Mutations in an antibody Fv against ketohydroxyglutarate aldolase

The target is ketohydroxyglutarate aldolase from Actinokineospora, possibly a single domain of it: MSEDPVERVLVVLADSGLARLPEVVAGLEAAGLRVDEVLDSVGVISGAVAVDAVSALAEVDGVEAIEPITTFQLPEPGSDVQ

The starting Fv, numbered sequentially along each chain, is: VH: EVQLVESGGGLIQPGGSLRLSCAASGLTKGFYIMSWVRQAPGKGLEWVSVIYGERRTNYADSVKGRFTISRDNSKNTLYLQMNSLRAEDTAVYYCARLIIAFDSWGQGTLVTVSS VL: DIQMTQSPSSLSASVGDRVTITCQASQDISSNLNWYQQKPGKAPKLLIYDASTLATGVPSRFSGSGSGTDFTFTISSLQPEDIATYYCQQYKDLPLTFGQGTRLEIK

Structure prediction before any mutation:
């Protein structure tokens, strides 16, 4: 359970989602998002989610898209993997 | 690794139009949030516009109504249509990934607006 | 719009010196503040995000701190390759805004 792969994401809000932020946040949390920030002026929510649950986030009412944040991940030194 | 390459810059007279392109490669998934950021010669950085997914966009007031950000997902290409160009639009234009931190940047393309 | 006031505008220091650059926001931006390095003729490079978190691959001599309106960027021991202009940038609100930049030179 605690070892499930986790991905940091930006949740892109649709216009309808911006009008209903508390409901969208609740839906995202129910779908497994750990919410880090709600940036309502910028129109995104940042958070982390199990990789297997990313598609469920995209189905939440008021969500337009899910954008992975991969900047914080590096291959290990000398690694051929990734 | 994401690579971004801008093109379409050049010399244009005031009132003219120009379309910039940003070709993206190295994407594994998602590529929904893209921005344009510009830098006038010898000056600082100025955010210009962002596109979220297919249609949602925002613009800096200085370009609103004159510039249009768009994308073609079949070509992984971002565009900036610039109309009614002014001398103060002279800058290197960068495309950049995301909005909460610009974590990938192209090399830039120079737009010079001069009579 | 949120104004970002960066100080100093230029700075000259010796290799090995501790360098400090400050950035002040015109209103509370929490920790929604990034720092970029831009070398001459190059695109900016993200160094620090969320005020204090190093981006991947950034040397540990770079650090950031602060929250609210007052932020500090520090190079603990200046190296020759750190010659650049440094920018802060807030992402709390649209339009996204940058400080005017600090040009850092080696004396």
């Amino acid at each position: 359970m605690s070892e499930d792969p986790v991905e940091r994401v930006l949740v892109v809000l649709a216009d309808s989602g911006l009008a209903r932020l508390p409901e969208v946040v609740a839906g995202l949390e129910a779908a497994g998002l750990r919410v880090d920030e709600v940036l309502d002026s910028v129109g995104v929510i940042s958070g982390a989610v199990a990789v297997d649950a990313v598609s469920a986030l995209a189905e939440v009412d008021g969500v337009e898209a899910i954008e992975p944040i991969t900047t914080f991940q590096l291959p290990e030194p000398g690694s051929d993997v990734q | 690794e994401v690579q971004l390459v801008e093109s379409g810059g050049g010399l244009i007279q005031p009132g003219g139009s120009l379309r910039l392109s940003c070709a993206a490669s190295g994407l594994t998934k998602g590529f929904y949030i893209m921005s344009w950021v510009r830098q006038a010669p010898g000056k600082g950085l100025e955010w210009v516009s962002v596109i979220y997914g297919e249609r949602r966009t925002n613009y800096a007031d200085s370009v609103k109504g004159r510039f249009t950000i768009s994308r073609d997902n079949s070509k992984n290409t971002l565009y900036l249509q610039m109309n009614s160009l002014r001398a103060e639009d002279t800058a290197v234009y960068y495309c950049a990934r995301l909005i909460i931190a610009f974590d990938s940047w192209g090399q830039g393309t120079l737009v010079t607006v001069s009579s | 719009d949120i104004q970002m006031t960066q100080s100093p505008s230029s700075l000259s220091a010796s290799v090995g010196d501790r360098v400090t650059i400050t950035c002040q926001a015109s209103q509370d931006i929490s920790s929604n503040l990034n720092w970029y390095q831009q070398k001459p003729g190059k695109a900016p490079k993200l160094l620090i995000y969320d005020a204090s978190t190093l981006a991947t691959g950034v040397p540990s001599r770079f650090s950031g701190s602060g929250s609210g309106t007052d932020f500090t960027f520090t190079i603990s021991s200046l190296q020759p390759e750190d010659i650049a202009t440094y920018y802060c940038q807030q992402y709390k609100d649209l339009p996204l805004t940058f400080g005017q930049g600090t040009r850092l030179e080696i004396k």

All structures and changes in binding described here are computed predictions, not measurements.

Round 1 tries heavy I33Y/I99L and gives a large predicted loss. In CDR-H1, heavy I33 packs against target L10, V12 and E67 and makes a backbone hydrogen bond to E67. Tyrosine reaches target V44 but loses E67, as does neighboring heavy F31. Leucine at heavy 99, in CDR-H3, keeps the contact with target V42, so crowding by the ring is the likelier cause.

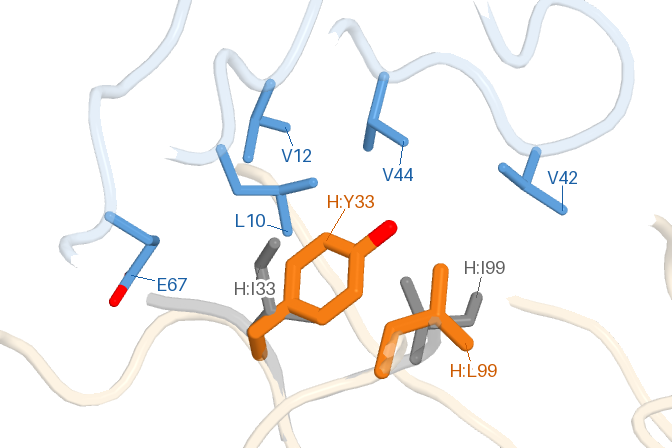
Heavy I33Y/I99L near target L10, V12, V42, V44 and E67, with old side chains gray, new ones orange and target residues blue. Only one of the repeated predictions is pictured each time, with dashes for its possible hydrogen bonds; the text counts only contacts that most of the models share.

Round 2, heavy E54G/I99N, leaves predicted binding about the same. Glycine in CDR-H2 gives up a backbone hydrogen bond to target E64. Asparagine trades packing on target V42 for a hydrogen bond to the backbone of target P68, and the pose shifts. These changes may offset each other, and the starting design remains the current lead.

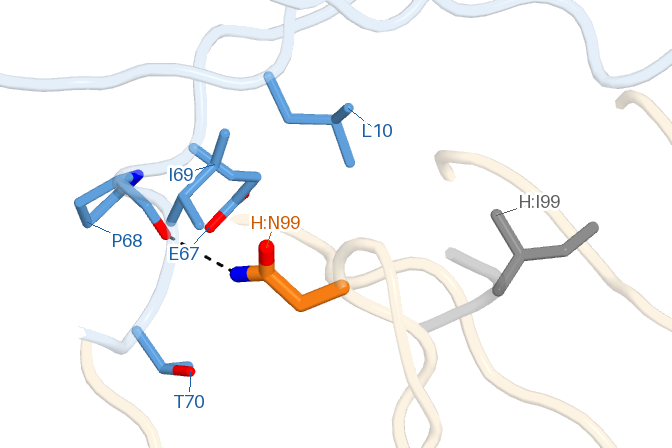
Heavy I99N near target E67, P68 and I69, with the old binder laid onto the new pose.

In round 3, heavy Y32L/I99W brings a large predicted loss. Leucine in CDR-H1 keeps target A65 and E67 and exchanges I66 for V12, but lacks the tyrosine's backbone bond to E67. Tryptophan leaves target V42 for I69. The pose shifts and heavy F31 and I33 also lose their bonds to target E67, perhaps to accommodate the bulky indole.

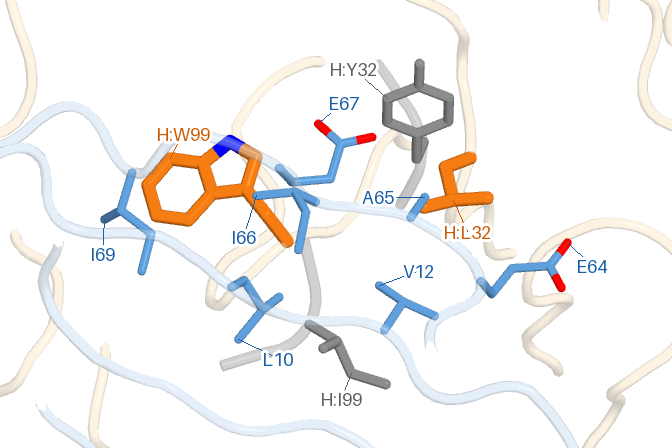
Heavy Y32L/I99W near target V12, A65, I66, E67 and I69.

Round 4 pairs heavy L98F/I99N for a predicted gain and becomes the current lead. Phenylalanine in CDR-H3 drops the leucine's packing on target E67 and only grazes V42, while asparagine again bonds to the target P68 backbone. In the shifted pose, heavy Y32 gains target V12 and E64. Comparison with round 2 suggests that the phenylalanine matters, perhaps by shaping the loop, but neither mutation is tested alone.

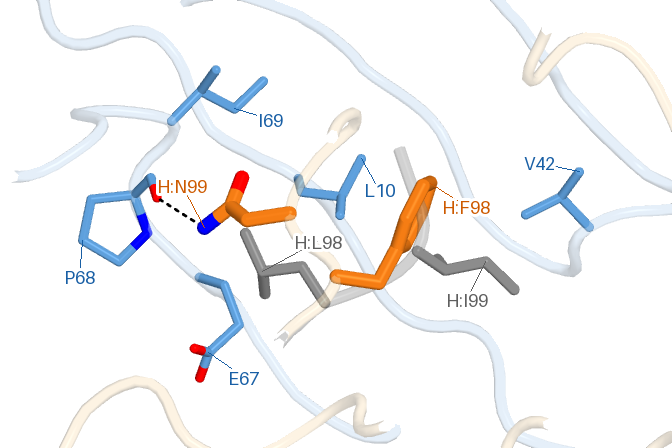
Heavy L98F/I99N near target V42, E67 and P68, with the old binder laid onto the new pose.

Light L96Y, in round 5, causes a large predicted loss. In CDR-L3, tyrosine packs against target V42, which leucine hardly reaches, but heavy Y32 loses target V12 and E64. This position typically lies where the heavy and light chains meet, so the tyrosine may disturb how they sit together on the target.

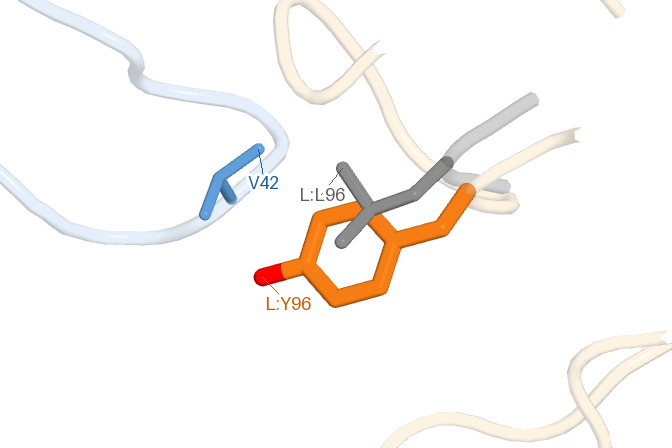
Light L96Y beside target V42.

Round 6 combines heavy F31I with light L94F, and the result is a predicted loss. Heavy 31 has little contact with target E67 either way. In CDR-L3, light L94 packs against target S41 and V42 and makes a backbone bond to S41, whereas phenylalanine retains only V42. Light K92 also loses its salt bridge to target E37, so the ring may fit this target loop poorly.

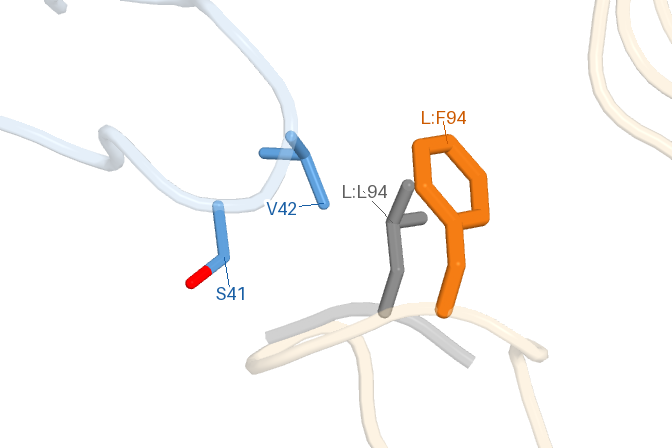
Light L94F beside target S41 and V42.

A predicted loss follows from heavy F31Y with light L96Y in round 7. Heavy 31 stays marginal to target E67, and light Y96 again packs against target V42. The result is consistent with a cost for tyrosine at light 96, though the contacts do not explain why the loss is smaller than in round 5.

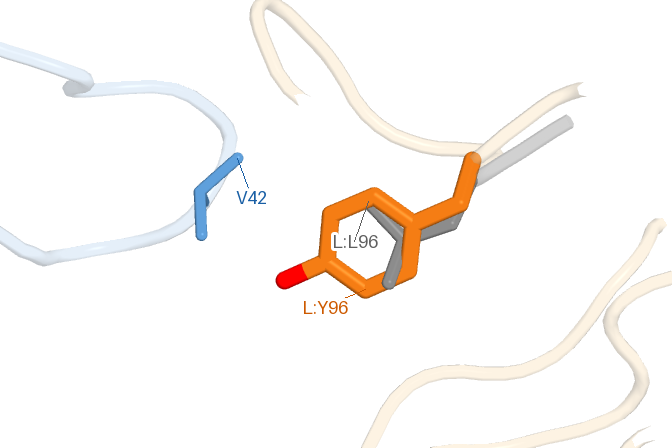
Light L96Y next to target V42.

Round 8, light Y91E/K92F, produces a predicted loss. These CDR-L3 mutations remove both the tyrosine's packing on target L39 and the lysine's salt bridge to target E37, and neither replacement makes much contact. A carboxylate is probably a poor partner for leucine, and phenylalanine cannot pair with an acid.

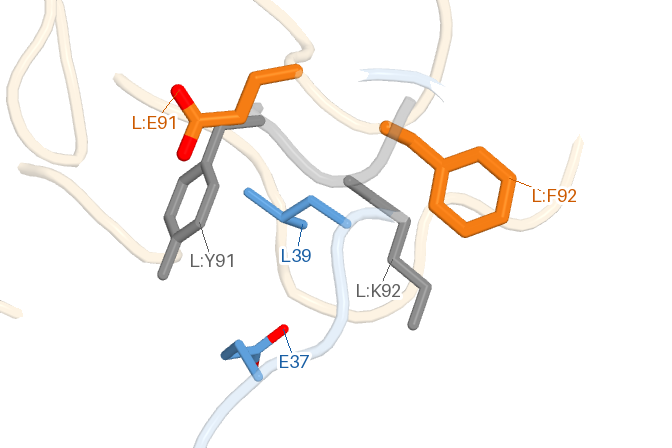
Light Y91E/K92F near target E37 and L39.

With heavy Y52L/N99Y, round 9 shows a large predicted loss. In CDR-H2, heavy Y52 packs against target V12 and hydrogen bonds to the V42 backbone, while leucine only packs against V42. Tyrosine at heavy 99 loses the bond to target P68 and finds no stable partner. The pose shifts, plausibly because these polar anchors are gone.

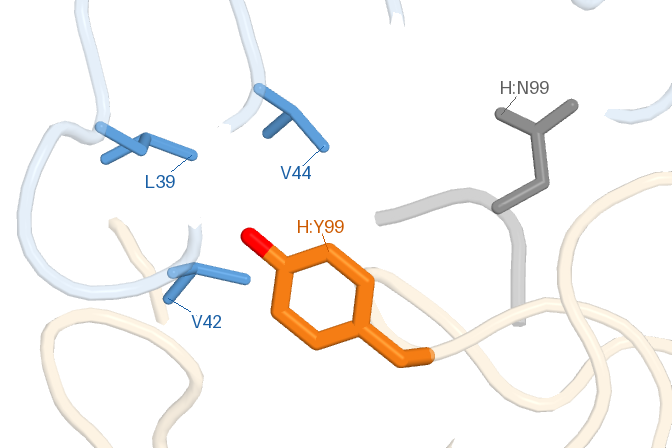
Heavy Y52L/N99Y, shown at position 99 with target L39, V42 and V44 and the old binder laid onto the new pose.

Round 10 makes the single mutation heavy Y32V, a predicted gain that is carried forward. Valine gives up the tyrosine's contacts with target E64, keeps V12, A65 and E67, and adds a backbone bond to E67. Heavy R56 also gains packing on target L18. A compact, branched side chain may let the CDR-H1 backbone settle closer to the target strand.

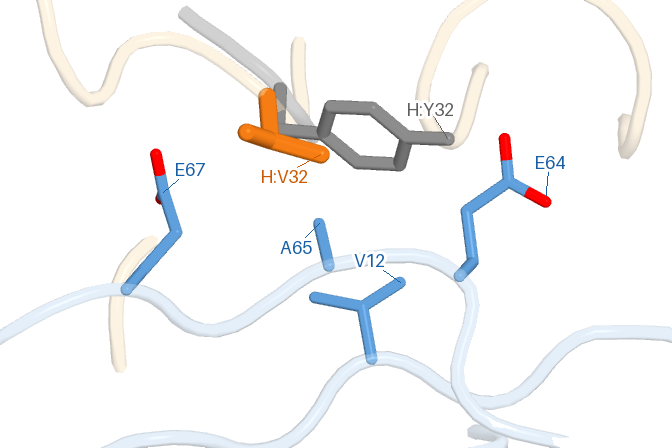
Heavy Y32V among target V12, E64, A65 and E67.

Light T56M/D93H makes no clear difference to predicted binding in round 11 and is not kept. In CDR-L2, methionine packs against target F72 and Q73, where threonine has little contact. Histidine in CDR-L3 replaces a hydrogen bond to target S41 with packing. Either these positions are tolerant or the effects cancel.

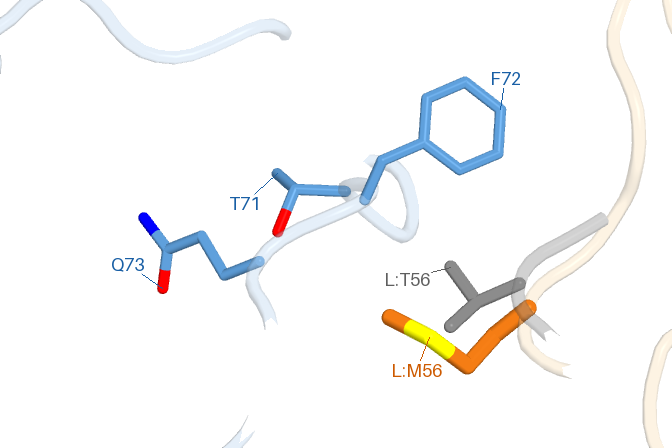
Light T56M near target T71, F72 and Q73, with the old binder laid onto the new pose.

Round 12 joins heavy V32K to light K92Y, for a predicted loss. The new lysine forms a salt bridge with target E64 and keeps A65 and E67, but loses V12. Tyrosine at light 92 removes the salt bridge to target E37, although light S30 now hydrogen bonds to that acid. The new interactions apparently fail to make up for the old.

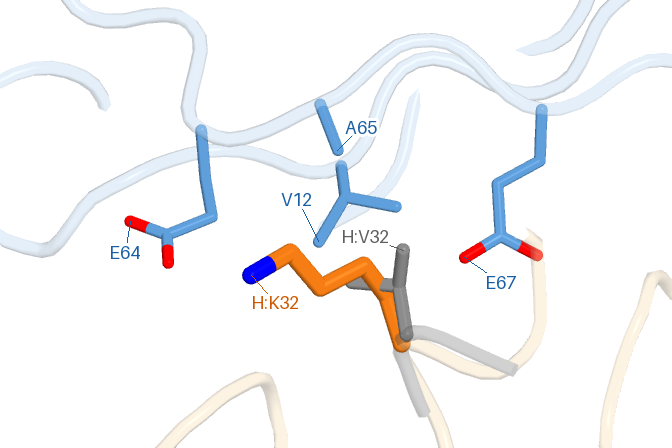
Heavy V32K among target V12, E64, A65 and E67.

In round 13, heavy G53Q with light L96F yields a predicted gain and becomes the current lead. Glycine hardly meets target E64, whereas glutamine packs against it and makes a backbone bond, and heavy E54 engages it too despite their like charges. Phenylalanine packs against target V42 as tyrosine does, which hints that the hydroxyl is the earlier difficulty. The gain cannot be assigned to either mutation alone.

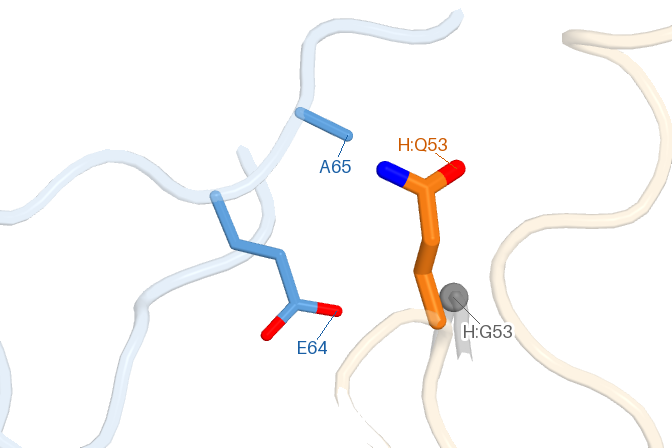
Heavy G53Q beside target E64 and A65.

Heavy I33F/I100V gives a predicted loss in round 14. Phenylalanine leaves the isoleucine's partner, target V12, for V42 and V44. Valine in CDR-H3 still packs against target L10 and I69, though with a smaller side chain. As in round 1, a ring at heavy 33 is the likelier problem, but the shorter valine may contribute.

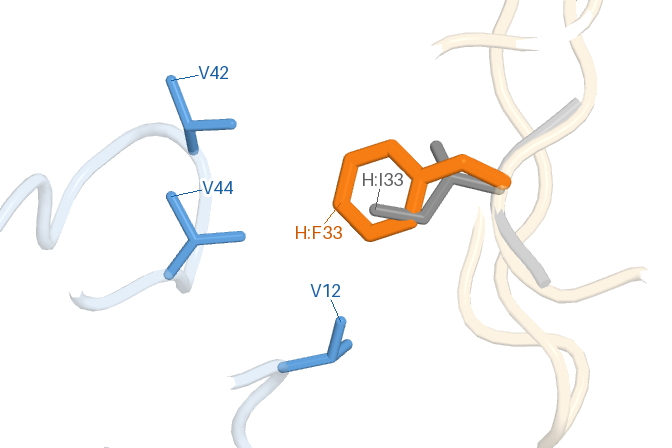
Heavy I33F near target V12, V42 and V44, with the old binder laid onto the new pose.

Round 15 tests heavy E54G alone, and predicted binding is essentially unchanged, so the glutamate stays. Glycine keeps the backbone bond to target E64 while shedding both the packing and the close approach of like charges. The side chain's benefit and cost may roughly balance.

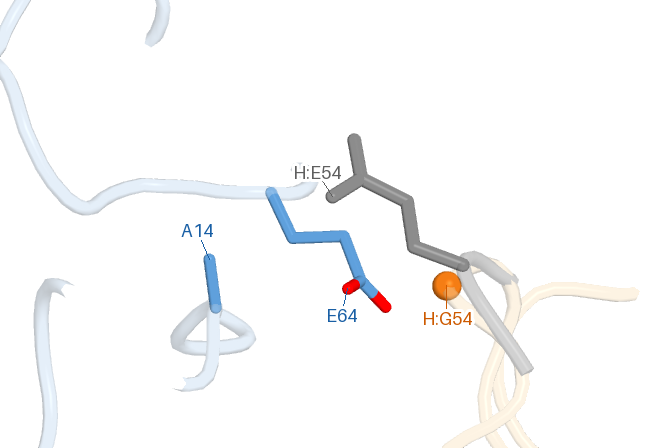
Heavy E54G near target A14 and E64.

Round 16, heavy N99Y with light S30R, ends in a predicted loss. Tyrosine swaps the bond to the target P68 backbone for packing on I69. Arginine in CDR-L1 turns a hydrogen bond with target E37 into a salt bridge with packing. That looks favorable, so losing the asparagine is the more plausible cause, in keeping with round 9.

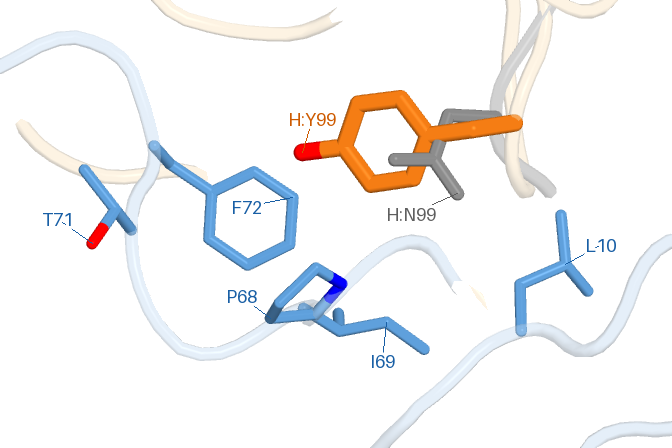
Heavy N99Y near target P68, I69 and F72, with the old binder laid onto the new pose.

Heavy K29V with light Y91F, in round 17, leaves predicted binding about level and is not adopted. Heavy 29 goes from brushing target E67 to having no stable contact. Phenylalanine at light 91 packs against target L39 just as tyrosine does, suggesting that the ring matters more than the hydroxyl.

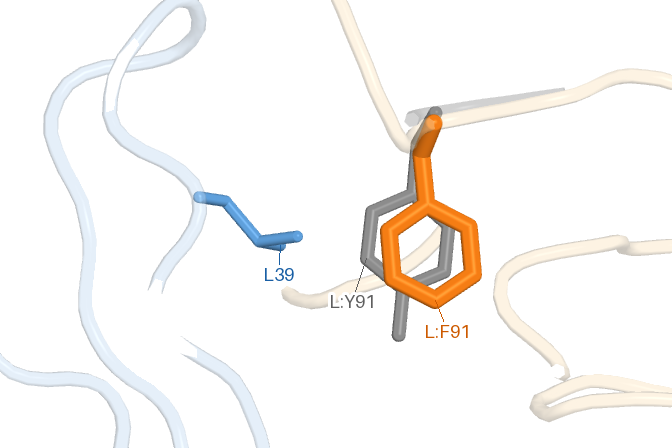
Light Y91F beside target L39.

The best design is the one from round 13, carrying heavy Y32V/G53Q/L98F/I99N and light L96F. It shows a large predicted gain over the start, and its modelled interface is confident.

Its sequence is: VH: EVQLVESGGGLIQPGGSLRLSCAASGLTKGFVIMSWVRQAPGKGLEWVSVIYQERRTNYADSVKGRFTISRDNSKNTLYLQMNSLRAEDTAVYYCARFNIAFDSWGQGTLVTVSS VL: DIQMTQSPSSLSASVGDRVTITCQASQDISSNLNWYQQKPGKAPKLLIYDASTLATGVPSRFSGSGSGTDFTFTISSLQPEDIATYYCQQYKDLPFTFGQGTRLEIK

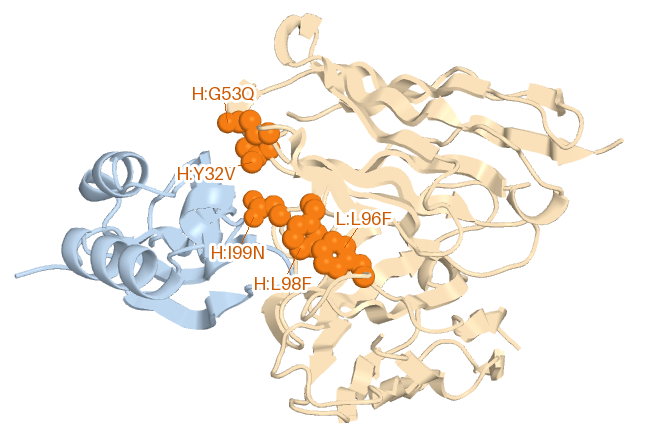
The final complex, with the target pale blue, the binder pale orange and side chains that differ from the start as orange spheres.

For this target, the predictions favor compact aliphatic side chains over the strands: valine at heavy 32 against target V12, A65 and E67, isoleucine at heavy 33 against target V12, and isoleucine at heavy 100 against target L10 and I69. They also favor hydrogen bonds to the target backbone, from heavy Y52 to V42 and from heavy N99 to P68, the latter with heavy F98 alongside. Heavy Q53 lies against target E64. Heavy R56, never varied, bonds to the target L13 backbone and pairs with D15.

On the light chain, the predictions favor a ring at 91 for target L39, lysine at 92 for target E37, leucine at 94 for target S41 and V42, and phenylalanine at 96 for V42. They argue against tyrosine at light 96, aromatics at heavy 33 or 99, and replacing light K92 with an aromatic. Most of these preferences rest on paired mutations. The firmest, each tested alone, are valine over tyrosine at heavy 32 and avoiding tyrosine at light 96.